Student: A glutamate on a helix of this target, a bacterial DUF302 domain-containing protein, sits among arginines and a tyrosine from a nanobody. Here are the two chains, numbered sequentially rather than by an antibody scheme.

Target: MPEELGFEVRLNQPYAQALENVTAALKAEGFGVVTSIDMRATFNEKLGEDFRPYTILGACNPSLAHRMLIQDPVVGLLLPCNVTVEEDAQESSVVRFANPEAILTLGGLQKDSIISEVAREARTRLEQVADALLTS

Starting nanobody: DVQLQASGGGSVQAGGSLRLSCVASQNVFSFFIMGWYRQVPGSQRERVALIINDETYYAGSVEGRFTISRDNAKNSIYLQMNNLKPEDSAVYYCRALDENDYWGQGTQVTVSS

Modelled complex:
């Protein structure tokens, strides 16, 4: 996993259990899953192609998003925070979190001190999600 | 705020059937994750059955005996429980998890030998 893009954790659990646990852990840190894209179902339906279980979750912390969007509406191009869940083996799942601080380097958004502060808080909370998943 | 109302529990003899229902108090259309869980006093709450989008998943102990289903028009999910065993005795809770995490109050299922 490229360090600049995000961070990942491996869970010794089936894909469906990982999706449930990630969604609940995100909520506990203030991130509601506002959208989900089942990539396997999408590829099968649209292309007739098989794919491994893989979901893209759009996670939003409304308080953090509100603070960013008031500051600069361009931030909406980088929201919501993406979290992906992939089955890599029958009893093993990989969860990946987009790094909000790294993503803000696009277009120089990190130069705004308020946006940088909020992004740092978002990253910290997402790291706490990852930690909660590893200890549950 | 959404409230989940679980019902349909009761007492049955082993081999019997029950159907649990869970209805949401407001017009919500779909949840990312919906499911049934059960808990025996002194134990952790156990997953029984999940719907994630349109796919269903079951605990190994109930697979083939229980069926989860959803009726979006009635804002409801169901758990059809067949061939019940004494070890299925528990309080059954429904859950809806998406942007929010809602739990029902539970309904008691008691299976006598």
């Amino acid at each position: 996993m490229p360090e600049e893009l995000g961070f990942e954790v491996r869970l010794n659990q089936p894909y469906a259990q990982a999706l449930e646990n990630v969604t609940a852990a995100l909520k506990a840190e203030g991130f509601g899953v506002v959208t989900s894209i089942d990539m396997r179902a999408t590829f099968n339906e649209k292309l007739g192609e098989d794919f491994r279980p893989y979901t893209i979750l759009g996670a939003c912390n409304p308080s953090l998003a509100h603070r960013m969007l008031i500051q600069d509406p361009v931030v909406g191009l980088l929201l919501p925070c993406n979290v992906t869940v992939e089955e890599d083996a029958q009893e093993s799942s990989v969860v990946r979190f987009a790094n909000p601080e790294a993503i803000l380097t696009l277009g120089g958004l990190q130069k705004d001190s308020i946006i940088s502060e909020v992004a740092r808080e978002a990253r910290t909370r997402l790291e706490q999600v990852a930690d909660a998943l590893l200890t549950s | 705020d959404v409230q989940l109302q679980a019902s349909g529990g009761g007492s049955v003899q082993a081999g019997g059937s029950l159907r649990l229902s869970c209805v949401a108090s407001q017009n919500v259309f779909s949840f990312f994750i919906m499911g049934w869980y059960r808990q025996v006093p002194g134990s952790q709450r156990e997953r029984v059955a999940l719907i994630i989008n349109d796919e269903t998943y079951y605990a190994g102990s109930v697979e083939g005996r229980f069926t989860i289903s959803r009726d979006n028009a009635k804002n409801s999910i169901y758990l059809q429980m067949n061939n019940l065993k004494p070890e299925d005795s528990a309080v059954y809770y429904c859950r809806a998890l998406d942007e929010n995490d809602y739990w029902g109050q539970g309904t008691q299922v008691t299976v006598s030998s």

How does the binder meet that glutamate?

Tutor: The target's Glu20 forms salt bridges with binder Arg47 and Arg95 and a hydrogen bond with Tyr37. The site extends along that helix and onto neighbouring strands. All structures and binding effects here are computed, and none of these binders has been made or measured.

Student: Each step mutates the incumbent, the best binder so far. Can you assess whether D98L makes it better or worse?

Tutor: Much worse, by prediction. Asp98 in CDR3 only grazes the target's Thr23 and Val33, yet with leucine there is no reliable pose. Such light contacts do not explain the loss; perhaps the loop cannot accommodate a bulky nonpolar group.

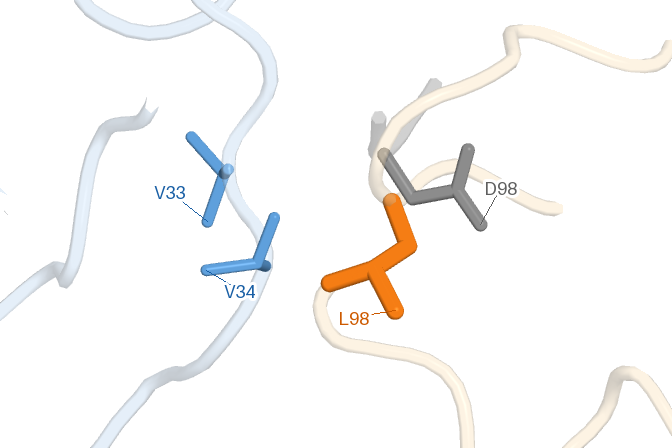
D98L beside target Val33 and Val34, with the old side chain gray, the new one orange and target residues blue. Only one of the repeated predictions is pictured each time, with dashes for its possible hydrogen bonds; a bond that most other predictions lack is treated as absent in the text.

Student: Would you expect D98I to help the binder engage?

Tutor: No, it should hinder engagement severely. Aspartate's light touch on Thr23 and Val33 again gives way to an uncertain pose. Moving the branch nearer the backbone does not make a hydrophobic residue acceptable here.

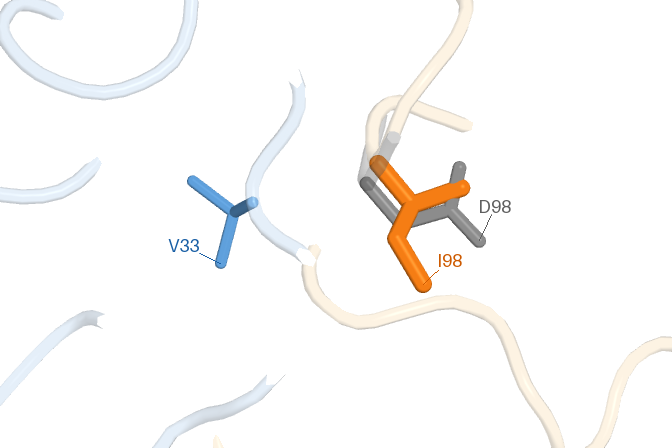
D98I beside target Val33.

Student: In which direction does F32Y+R95K+E99I push binding?

Tutor: Sharply downward in the prediction. Phe32 in CDR1 rests against the target's Thr23, Ser36 and Leu57. In CDR3, Arg95 pairs with Glu20, while Glu99 lies on target Gly32 and Val34 and hydrogen-bonds through its backbone to Lys27 and Val33. The variant has no dependable pose. Lysine keeps the charge but lacks arginine's broad hydrogen-bonding head, though any of these mutations could be responsible.

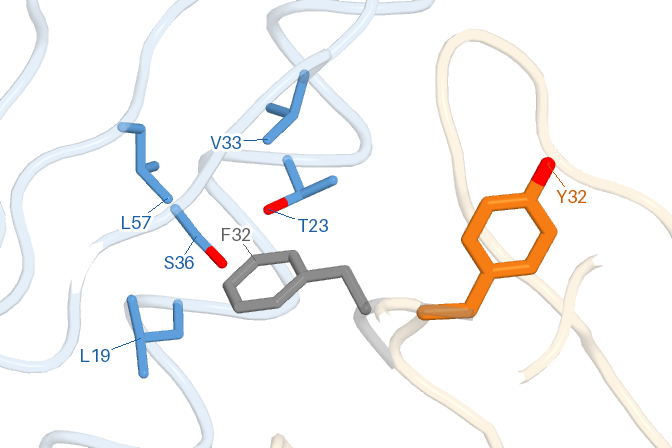
F32Y laid onto the earlier pose, with target Leu19, Thr23, Val33, Ser36 and Leu57.

Student: Does Y57V make a better or a worse binder?

Tutor: A worse one, as modelled. Valine at this CDR2 position still touches the target's Ala16, as tyrosine does. Binder Asn53 gains a hydrogen bond to Ser36, while binder Leu50 loses its packing on Glu20. The smaller side chain may let the interface settle differently.

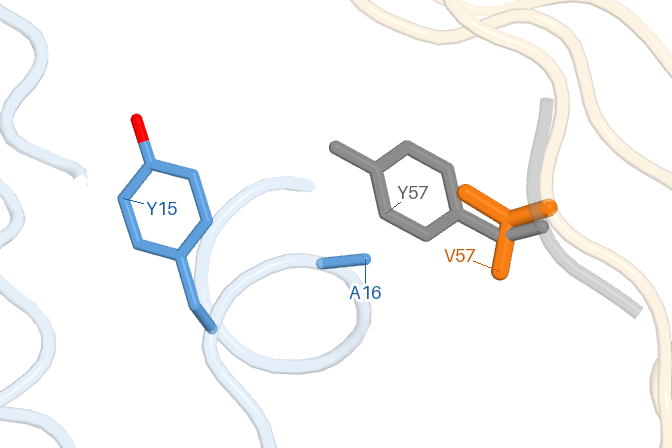
Y57V beside target Tyr15 and Ala16.

Student: Should I33V+T56P help engagement?

Tutor: No, it is expected to hinder it. Valine in CDR1 keeps isoleucine's contacts with Glu20 and Thr23, and position 56 in CDR2 has no stable target contact either way. Binder Phe32 gains packing on Leu19, but Glu99 loses its backbone hydrogen bond to target Val33. That loss may matter, though I cannot assign it to either mutation.

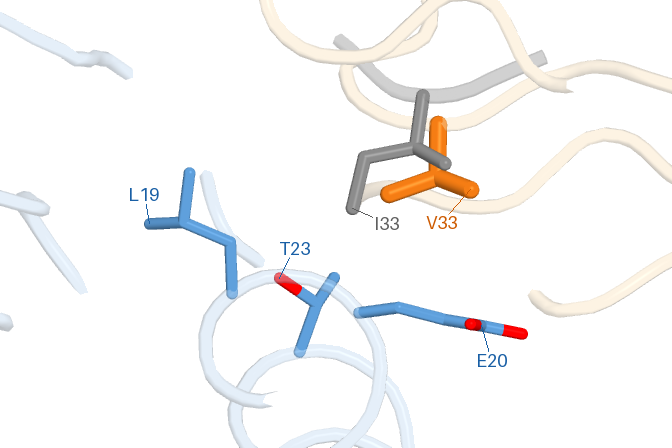
I33V beside target Leu19, Glu20 and Thr23.

Student: Which way does Y57W move binding?

Tutor: Downward, by prediction. Tryptophan keeps the Ala16 contact, and the bond from binder Asn53 to Ser36 appears again. The contacts do not explain the decline. Since smaller and larger replacements both lose, I infer that tyrosine's particular shape or hydroxyl suits this spot.

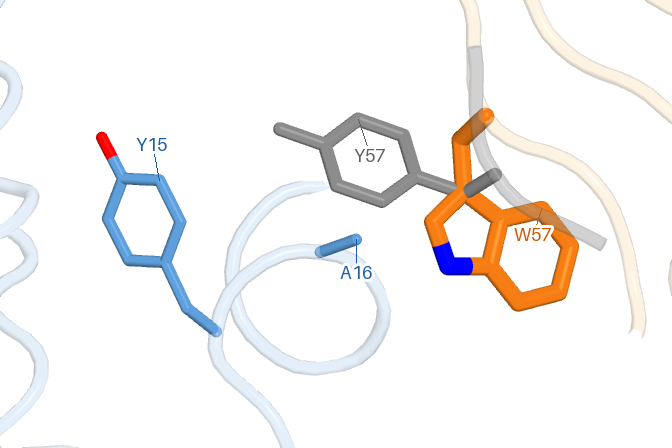
Y57W beside target Tyr15 and Ala16.

Student: How would you assess F32T, better or worse?

Tutor: Far worse, as computed. Phenylalanine spans the target's Thr23, Ser36 and Leu57, between helix and strands, and the threonine variant finds no convincing pose. Threonine probably gives up that coverage without offering anything in return.

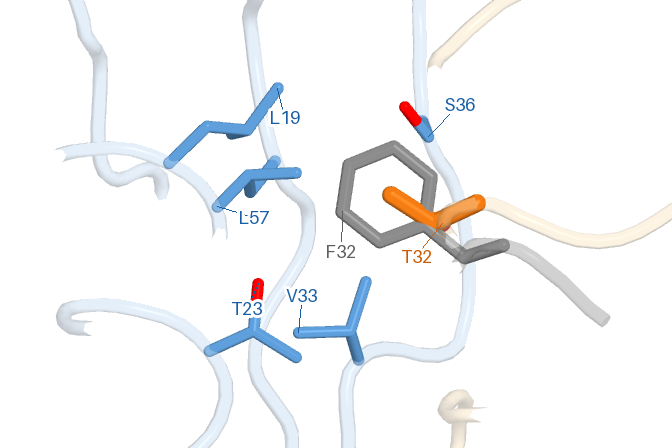
F32T with target Leu19, Thr23, Val33, Ser36 and Leu57.

Student: Would you expect F32G+I33V to help?

Tutor: Yes, it should help, and it becomes the incumbent. Gly32 makes no lasting contact, and binder Val33 keeps Glu20 but lets go of Thr23. Meanwhile the neighbouring Phe31 comes to lie along the target's Val33, Val34, Thr35 and Ser36. Glycine may let CDR1 rearrange in a way threonine does not, bringing a different ring to the strand, although the gain belongs to the pair.

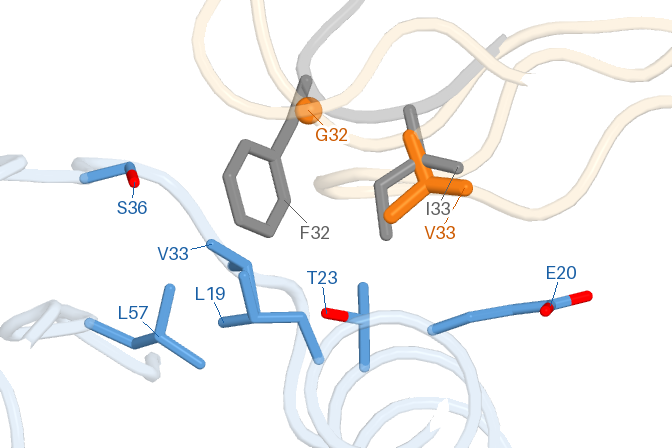
F32G+I33V with target Leu19, Glu20, Thr23, Val33, Ser36 and Leu57.

Student: Where does L50F+I52K+L97R send binding?

Tutor: Steeply downward, in the model. In CDR2, Leu50 just brushes Glu20 and Ile52 sits on Ala16 and Leu19; in CDR3, Leu97 covers Thr23 and Ala24. The variant cannot be placed with confidence. Putting charges against these largely nonpolar helix patches is a plausible cause, but the added ring could contribute.

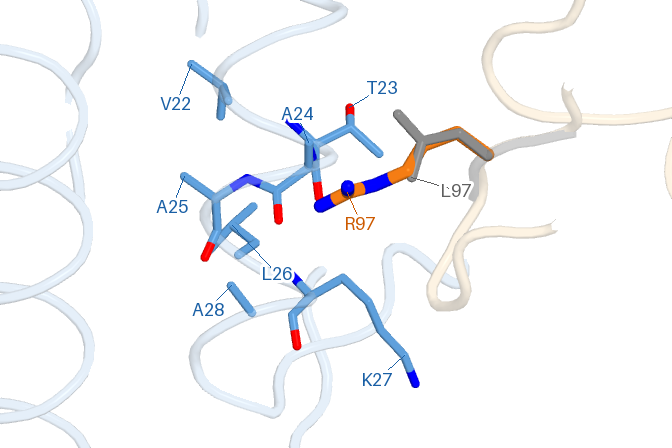
L97R laid onto the earlier pose, along the target helix from Val22 to Ala28.

Student: Is the binder better or worse with F31I+I52D+L97I?

Tutor: It is predicted to be much worse. No trustworthy pose remains to replace Phe31 on the strand, Ile52 on Ala16 and Leu19, or Leu97 on Thr23 and Ala24. Aspartate would be costly to bury, and the isoleucines change the packing shapes, but these effects cannot be separated.

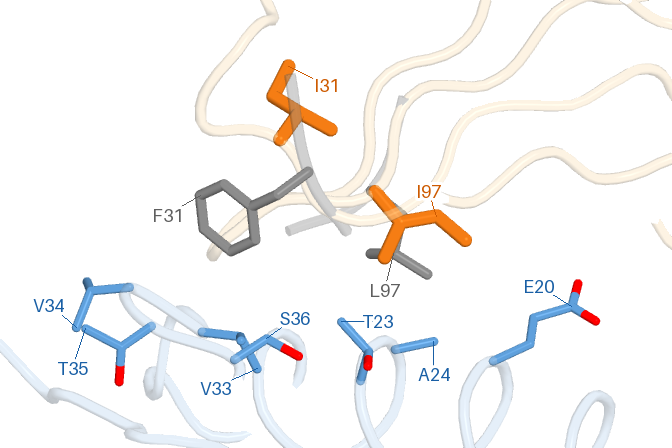
F31I and L97I laid onto the earlier pose, with target Glu20, Thr23, Ala24 and Val33 through Ser36.

Student: Would L97F on its own help engagement?

Tutor: No, it should hinder it greatly. Leucine fits against Thr23 and Ala24, whereas phenylalanine leaves the pose unresolved. Both are hydrophobic, so I infer that shape matters here, which is also consistent with the earlier variants carrying arginine or isoleucine.

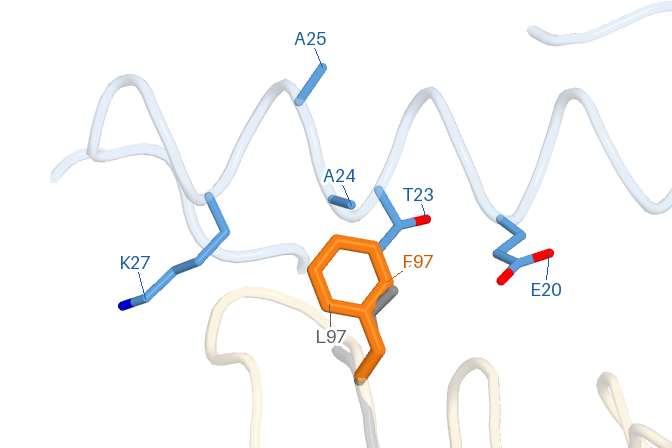
L97F laid onto the earlier pose, with target Glu20, Thr23, Ala24, Ala25 and Lys27.

Student: In which direction does D98G push binding?

Tutor: Upward, by prediction, so it is carried forward. In the incumbent, Asp98 makes a backbone hydrogen bond to target Val33, and glycine keeps it, while binder Glu99 loses contact with target Gly32. No new contact explains the gain. Given the leucine and isoleucine results, the backbone may simply lie against the strand more easily without a side chain.

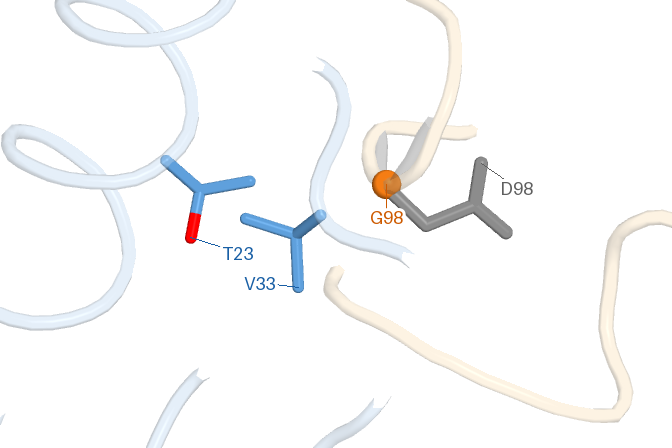
D98G beside target Thr23 and Val33.

Student: What is your assessment of L50I+D101G?

Tutor: A far worse binder, as modelled. Leu50 only skims Glu20, and Asp101 in CDR3 only skims Lys27, yet the variant has no reliable pose. Those contacts say little about why. Either residue might support the binder's own shape, and aspartate may also offer some attraction to the lysine.

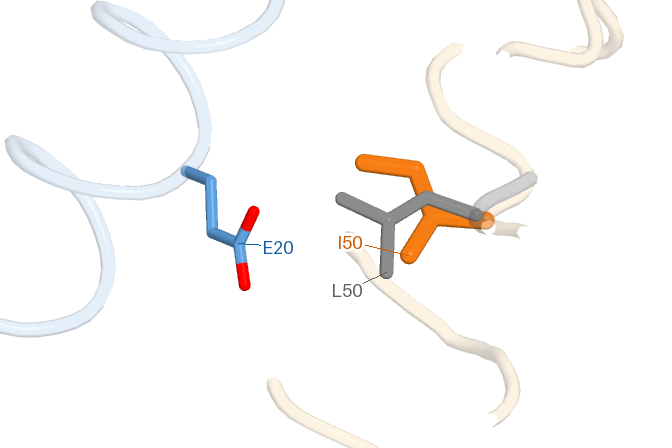
L50I beside target Glu20.

Student: Do you expect F31W+I52F+G98S to help?

Tutor: No, it should hinder engagement badly. Trp31 covers the same stretch of strand as phenylalanine, Ser98 keeps the backbone bond to target Val33, and binder Leu50 gains packing on Glu20. Phe52 retains Leu19 but loses Ala16. That hardly accounts for so large a drop; three enlarged side chains may fit poorly even while touching familiar residues.

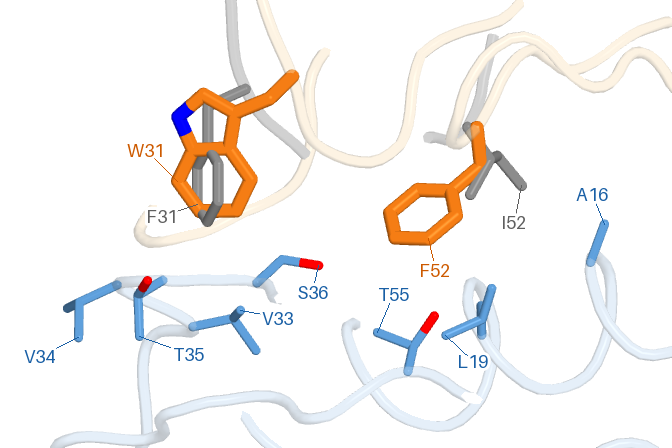
F31W and I52F with target Ala16, Leu19, Val33 through Ser36, and Thr55.

Student: Which way does M34V+N53Y+T56P take binding?

Tutor: Upward in the prediction, making this the incumbent. Asn53 in CDR2 touches the target's Asp38 and hydrogen-bonds to Thr55. Tyrosine instead packs against target Leu19, Val33, Ser36 and Leu57 and hydrogen-bonds to Thr23, covering much of the surface Phe32 once occupied. Binder positions 34, in CDR1, and 56 have no steady target contact before or after. Binder Tyr57 trades Ala16 for a hydrogen bond to Gln17, and binder Glu55 comes near the like-charged Asp38. Tyr53 is the likeliest source of the gain, but it is never tried alone.

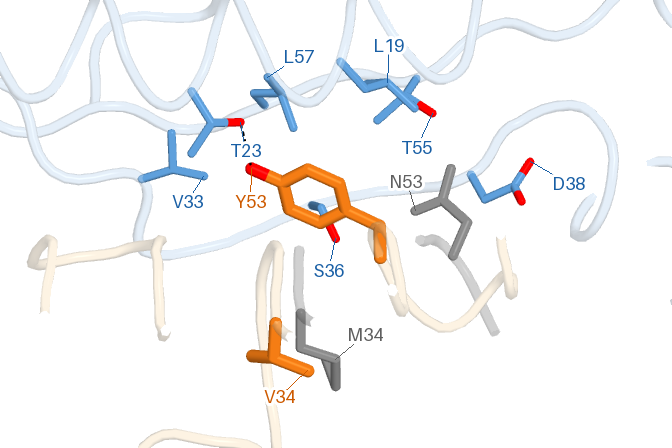
N53Y and M34V with target Leu19, Thr23, Val33, Ser36, Asp38, Thr55 and Leu57.

Student: Does N100D give a better or a worse binder?

Tutor: Neither; predicted binding stays comparable, and the incumbent keeps asparagine. At this CDR3 position, a hydrogen bond to the target's Lys27 becomes a salt bridge. The extra attraction may be offset by the cost of drawing water away from a charged group.

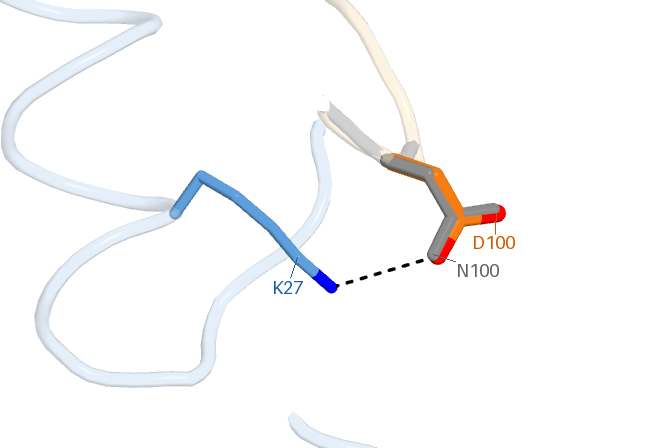
N100D beside target Lys27.

Student: Would you expect G98L+N100L to help engagement?

Tutor: No, it should hinder it severely. Gly98 bonds to the backbone of target Val33 and Asn100 to Lys27, and with both leucines no credible pose emerges. Leucine's side chain cannot hydrogen-bond to lysine, but leucine at 98 is already very damaging alone in the starting binder, so the share due to position 100 is unknown.

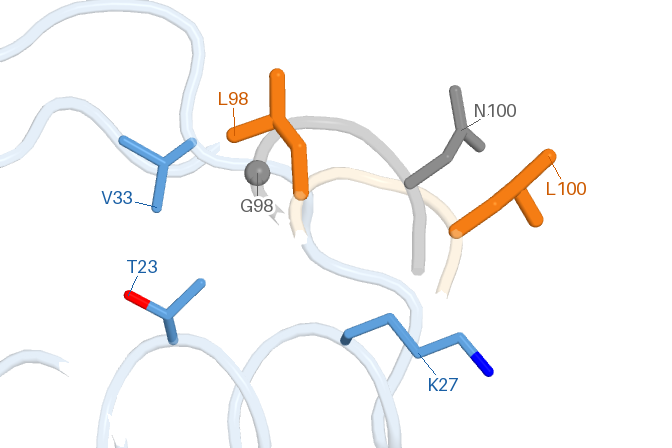
G98L+N100L with target Thr23, Lys27 and Val33.

Student: Which binder comes out best overall?

Tutor: The one carrying F32G+I33V+M34V+N53Y+T56P+D98G. It is predicted to bind far better than the start, and its modelled interface is confident.

Final nanobody: DVQLQASGGGSVQAGGSLRLSCVASQNVFSFGVVGWYRQVPGSQRERVALIIYDEPYYAGSVEGRFTISRDNAKNSIYLQMNNLKPEDSAVYYCRALGENDYWGQGTQVTVSS

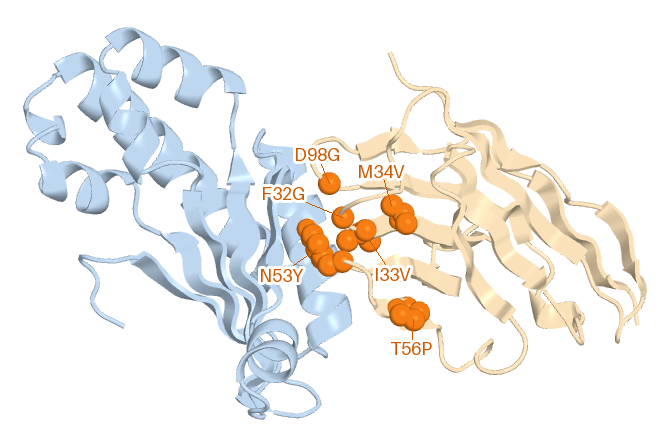
The whole final complex, with the target pale blue, the binder pale orange and side chains that differ from the start as orange spheres.

Student: What does this target want from a binder?

Tutor: The predictions favor keeping the target's Glu20 surrounded by binder Tyr37, Arg47 and Arg95, though no step tests these individually. Along the helix they favor well-fitted aliphatic side chains, Ile52 on Ala16 and Leu19 and Leu97 on Thr23 and Ala24, with Tyr57 near Gln17. Aromatic rings suit the strand surface and the space beside it: Phe31 lies along the strand, accompanied by glycine at 32, and Tyr53 reaches between strand and helix. In CDR3, Gly98 and Glu99 offer their backbone to target Val33, while asparagine or aspartate at 100 meets Lys27.

The predictions argue against bulky hydrophobic residues at 98, phenylalanine at 97, threonine at 32, and valine or tryptophan at 57. Charges at 52 or 97 also look unfavorable, although that evidence comes only from combined mutations.